Redesigning a minibinder for a bacterial thioredoxin-like protein

The target is a bacterial thioredoxin-like fold domain-containing protein: MVEIKIFGKKNCAKCQTTKNKFHFFLKEWKVSDKVKVSFYDMDTVDGLAEGAFYGVGEVPTSILEKDGREEARWTGEVPKSEDFKKYLRERP

The starting binder is: MTEDEVWKELVKLTQEFVKRQKAEGKGKSREEIVRETKEFIRTEGSEYWELHQRLLAEKEKEEESS

The structures here are predictions, and every verdict on binding is computed from their interfaces rather than measured.

Problem: Is the pair of binder swaps R30K and H52F harmful or helpful?

Solution: Helpful, the prediction says. On the binder's second helix, Lys30 keeps arginine's salt bridge to target Glu50 and its contact with Phe53, while adding packing and a hydrogen bond with Tyr54. Binder Phe52 rests against target Asp43 without histidine's hydrogen bond. Either swap could supply the gain, and both carry forward in the current lead.

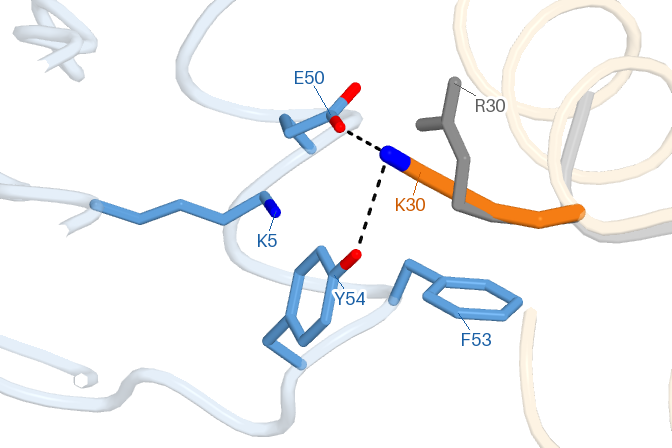
R30K beside target Glu50, Phe53 and Tyr54, with the old side chain gray, the new one orange and target residues blue. Here and below, any dashes link polar atoms that lie close in one sampled model; some don't hold up in repeat predictions, and the text doesn't count them.

Problem: Say we put W7M, Q15Y, K22W and K30Y into the current lead. Gain, loss, or no real change in binding?

Solution: A large predicted loss. Binder Met7 lacks tryptophan's contacts with target Glu58 and Val59 and its hydrogen bond to the Met42 backbone. Binder Tyr15 lets go of target Ala52 and Val56, while Trp22 loses the hydrogen bond to target Phe53. At binder position 30, the salt bridge becomes a hydrogen bond. The cost may be spread across these lost interactions.

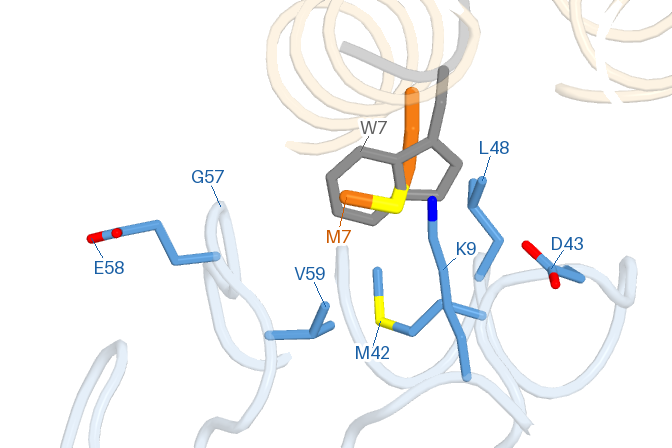
W7M near target Lys9, Met42, Glu58 and Val59.

Problem: Are L10F and K30E together deleterious to binding?

Solution: Yes, they are predicted to be deleterious. Binder Phe10 reaches target Leu48 more fully than leucine does, but Glu30 puts a negative charge beside target Glu50. Repulsion in place of a salt bridge plausibly outweighs the added packing.

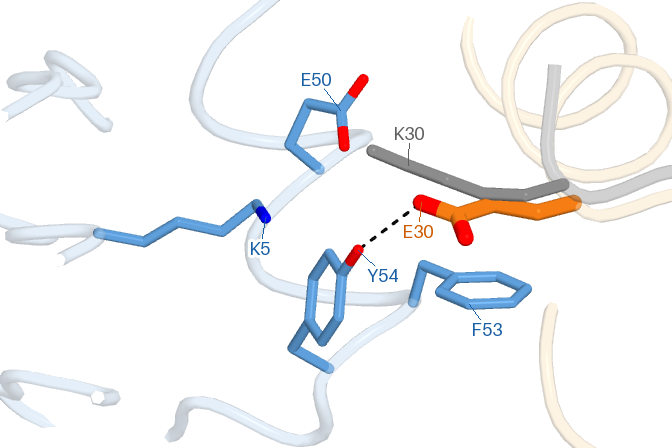
K30E beside target Glu50, Phe53 and Tyr54.

Problem: Is the candidate with V11T and I41V a worse binder than the current lead?

Solution: Yes, it is expected to bind worse. Binder Ile41 lies against target Val45, Leu48 and Ala49, and the shorter valine no longer reaches Ala49. Binder position 11 only grazes the target either way. Thinner coverage of this hydrophobic patch may be responsible, though the more polar threonine could contribute.

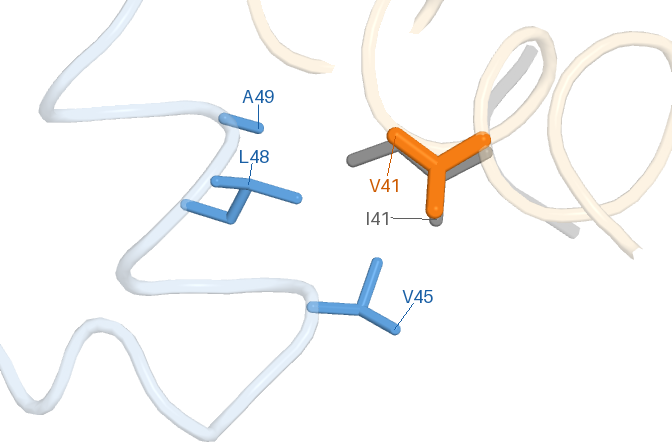
I41V with target Val45, Leu48 and Ala49.

Problem: Are Q15E and L56F harmful or helpful?

Solution: Harmful, by the prediction. On the binder's first helix, Glu15 still touches target Gly55 but loses glutamine's contact with Ala52 and its hydrogen bond to the Val56 backbone. Binder Phe56 meets target Asp43 as leucine does, yet nearby binder Gln53 loses its hydrogen bond to that residue. Either disturbance could matter.

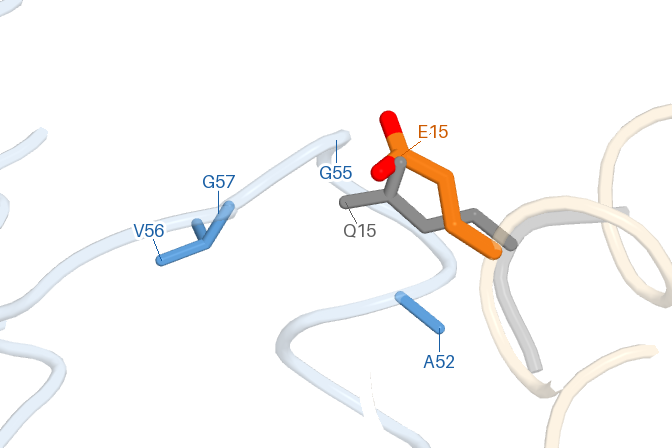
Q15E near target Ala52, Gly55 and Val56.

Problem: Suppose the binder takes on R42M and E63R. Gain, loss, or no real change?

Solution: No real change is predicted, and the current lead stays. Binder Met42 leans on target Val45 just as arginine does, and binder position 63 only brushes target Asn11 with either charge.

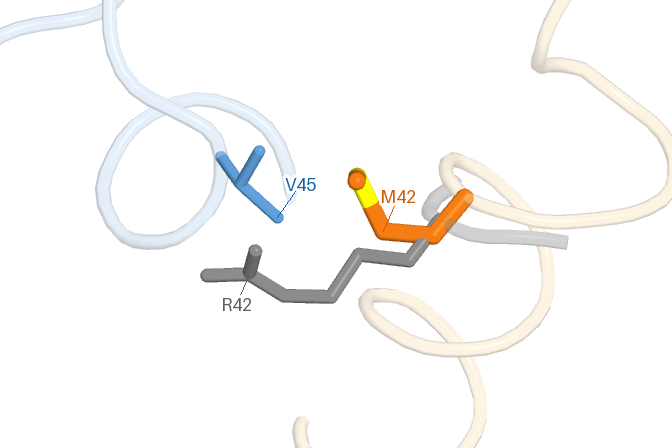
R42M next to target Val45.

Problem: Is combining Q15I with S65L deleterious to binding?

Solution: No, it is predicted to be advantageous, and both swaps join the current lead. Binder Ile15 gives up the hydrogen bond to target Val56 but, unlike tyrosine or glutamate, stays against both Ala52 and Gly55. Binder Leu10 and Val11 also settle onto target Leu48. Since Leu65 makes no lasting contact with the target, a good hydrophobic fit at position 15 is the likelier explanation, although the swaps are not tested apart.

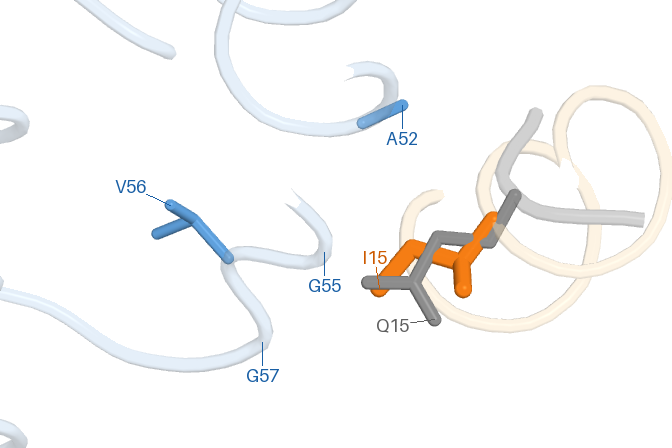
Q15I near target Ala52, Gly55 and Val56.

Problem: Do K19E, E44D, G45L and Q53R make a worse binder than the current lead?

Solution: No, this candidate is modelled to bind better, and all four swaps carry forward. Binder positions 19, 44 and 45 have no stable contact with the target, and Arg53 keeps glutamine's hydrogen bond to the target's Asp43 backbone, so their own contacts don't explain the gain. Elsewhere, binder Arg42 gains a salt bridge to target Asp46. Replacing flexible glycine with leucine might steady the second helix, but that is conjecture.

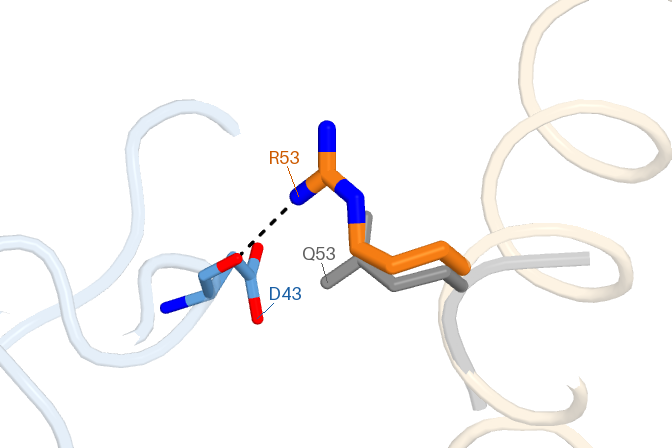
Q53R next to target Asp43.

Problem: Is the pairing of K30M and I41M harmful or helpful?

Solution: Very harmful, in the prediction. Binder Met30 still lies against target Phe53 and Tyr54, but loses the salt bridge to Glu50 and the hydrogen bond to Tyr54. Binder Met41 touches the same residues as isoleucine. That points toward the missing lysine charge, though a more flexible side chain at position 41 may also cost something.

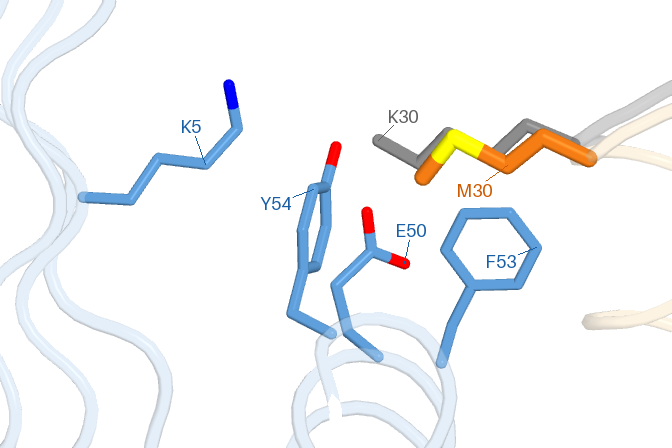
K30M beside target Glu50, Phe53 and Tyr54.

Problem: Say we introduce W7I, V34M, I41L and R42T. Gain, loss, or no real change?

Solution: A large computed loss. Binder Ile7 only skims the loop surface where tryptophan covers target Lys9, Met42, Glu58 and Val59, and its side chain cannot donate the hydrogen bond to Met42. Binder Thr42 drops the salt bridge to target Asp46. These losses seem to dominate, even though the binder's Met34 broadens its contacts and Leu41 keeps isoleucine's partners.

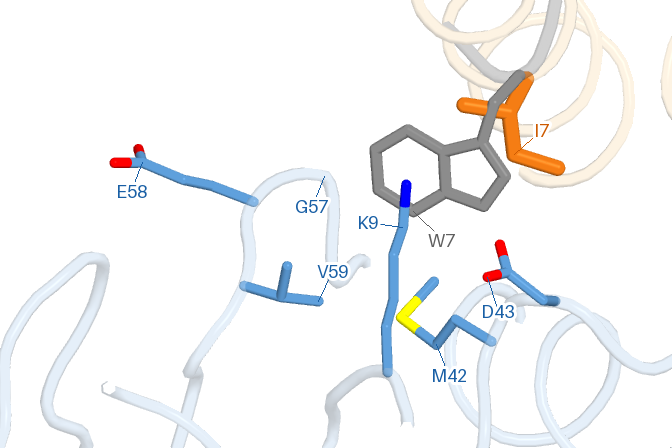
W7I near target Lys9, Met42, Glu58 and Val59.

Problem: Is the set L10F, K30N, F52L and E60K deleterious to binding?

Solution: Yes, severely so in the model. Binder Asn30 retains target Phe53 but loses Glu50 and Tyr54. Binder Leu52 hardly reaches target Asp43, and Lys60 lacks glutamate's hydrogen bond to target Asn11. Phe10 again adds contact with target Leu48, apparently too little to offset losses along the second helix.

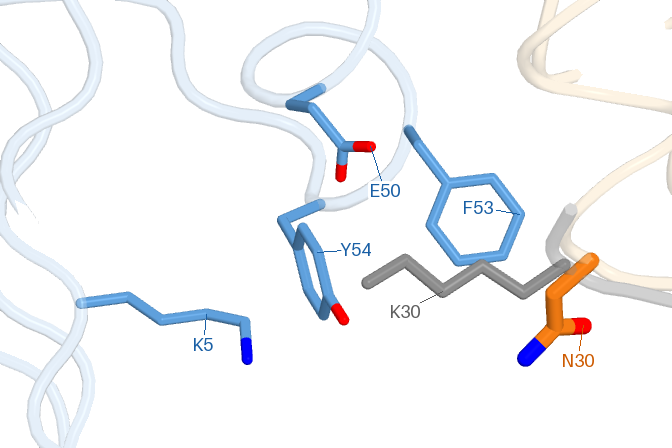
K30N beside target Glu50, Phe53 and Tyr54.

Problem: With W49Y and F52V, is the binder worse than the current lead?

Solution: Yes, its predicted binding is worse. Binder Trp49 spans target Asp43, Thr44, Val45 and Leu48, whereas tyrosine here covers only Thr44 and Val45. Binder Val52 also falls mostly short of Asp43, and binder Arg42 loses its salt bridge. Shrinking these neighboring side chains together probably leaves this patch poorly covered.

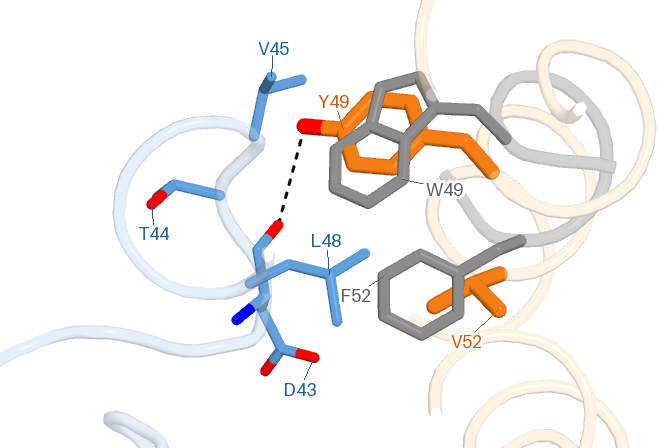
W49Y and F52V with target Asp43, Thr44, Val45 and Leu48.

Problem: Are K22R and W49Y harmful or helpful?

Solution: Neither, as far as the prediction shows, so the current lead stands. Binder Arg22 preserves lysine's packing and backbone hydrogen bond with target Phe53. This time binder Tyr49 keeps target Leu48 and hydrogen bonds to the Asp43 backbone. Tyrosine thus seems tolerable here, which suggests that the previous candidate suffers from F52V or from the combination.

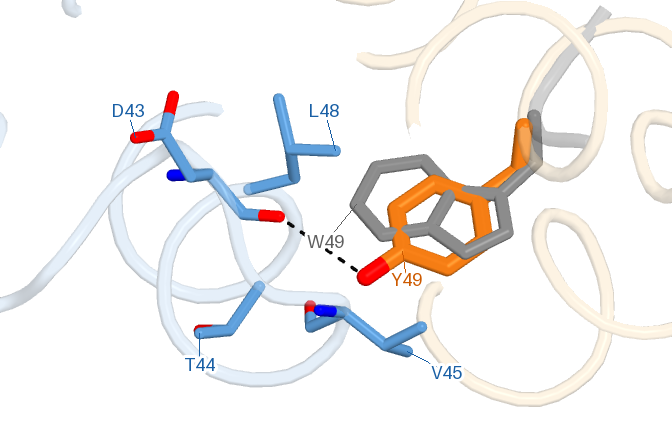
W49Y with target Asp43, Thr44, Val45 and Leu48.

Problem: Suppose a candidate carries L10F, V11A, K30Y and I33M. Gain, loss, or no real change?

Solution: A large loss is expected. Binder Tyr30 again trades the salt bridge with target Glu50 for a hydrogen bond, and Ala11 loses valine's contact with target Gly57. Binder Met33 keeps target Phe53, but neighboring Val34 slips off it. Likewise, binder Phe10 gains target Leu48 while Ile41 loses it. The lost charge is a recurring suspect, perhaps compounded by the shifted packing.

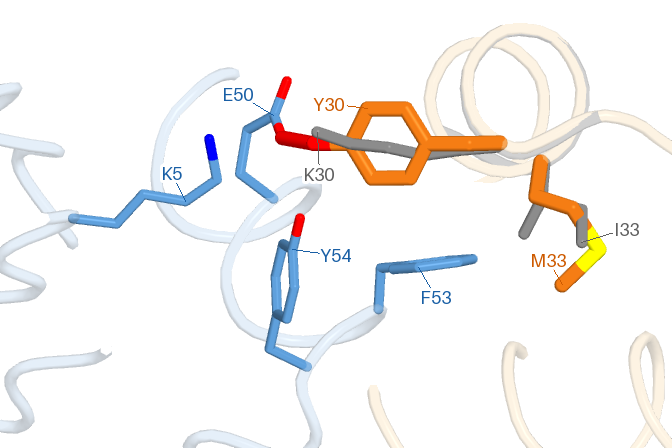
K30Y and I33M beside target Glu50, Phe53 and Tyr54.

Problem: Are T14W and K22W deleterious to binding?

Solution: Yes, they are predicted to be highly deleterious. This candidate cannot be placed reliably on the target, so its contacts offer no explanation. In the current lead, Thr14 sits against target Leu48 and Lys22 hydrogen bonds to the backbone of target Phe53. Tryptophan may be too bulky for one or both sites.

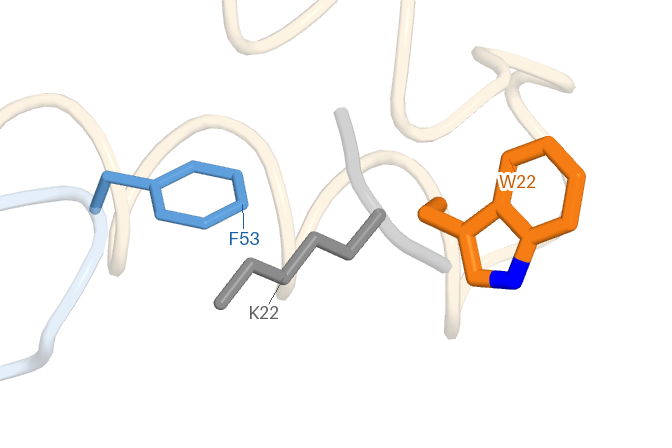
K22W near target Phe53, with the candidate laid onto the current lead's pose.

Problem: Is the binder worse than the current lead after K30I and F52Y?

Solution: Yes, it is computed to bind worse. Binder Tyr52 adds hydrogen bonds to target Lys9 and Asp43, but Ile30 loses target Glu50 and Tyr54, keeping only Phe53. The new bonds seemingly cannot make up for losing lysine.

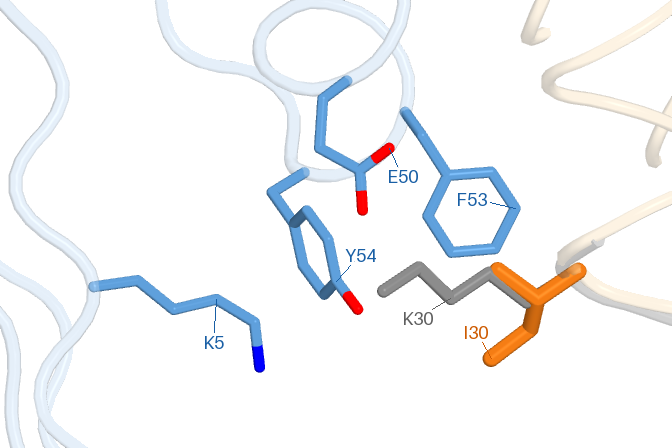
K30I beside target Glu50, Phe53 and Tyr54.

The best design overall carries Q15I, K19E, R30K, E44D, G45L, H52F, Q53R and S65L. Its interface is confidently modelled, and it is predicted to bind far better than the starting binder. Its sequence is: MTEDEVWKELVKLTIEFVERQKAEGKGKSKEEIVRETKEFIRTDLSEYWELFRRLLAEKEKEEELS

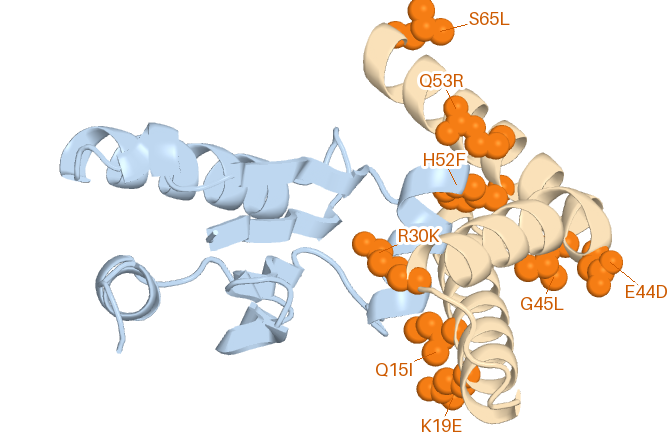
The final complex, with the target pale blue, the binder pale orange and side chains that differ from the start as orange spheres.

What does this target want from a binder? Because the swaps come in groups, the preferences at single positions are inferences. The predictions most consistently favor lysine at binder position 30, pairing with target Glu50 while lying against Phe53 and Tyr54. Every candidate with a neutral or acidic residue there fares worse. Further along the second helix, they favor Ile41 on the target's hydrophobic Val45, Leu48 and Ala49, and aromatic rings at positions 49 and 52 near target Asp43. The best design also offers positive Lys38 and Arg42 to target Asp46.

On the first helix, the predictions favor Trp7 across the target loops around Met42 and Val59, hydrophobic Ile15 against target Ala52 and Gly55, and lysine or arginine at position 22 for the backbone of target Phe53. They disfavor combinations that shrink binder positions 7, 11, 41 or 52, put tryptophan at 14 or 22, or remove the positive charge at 30.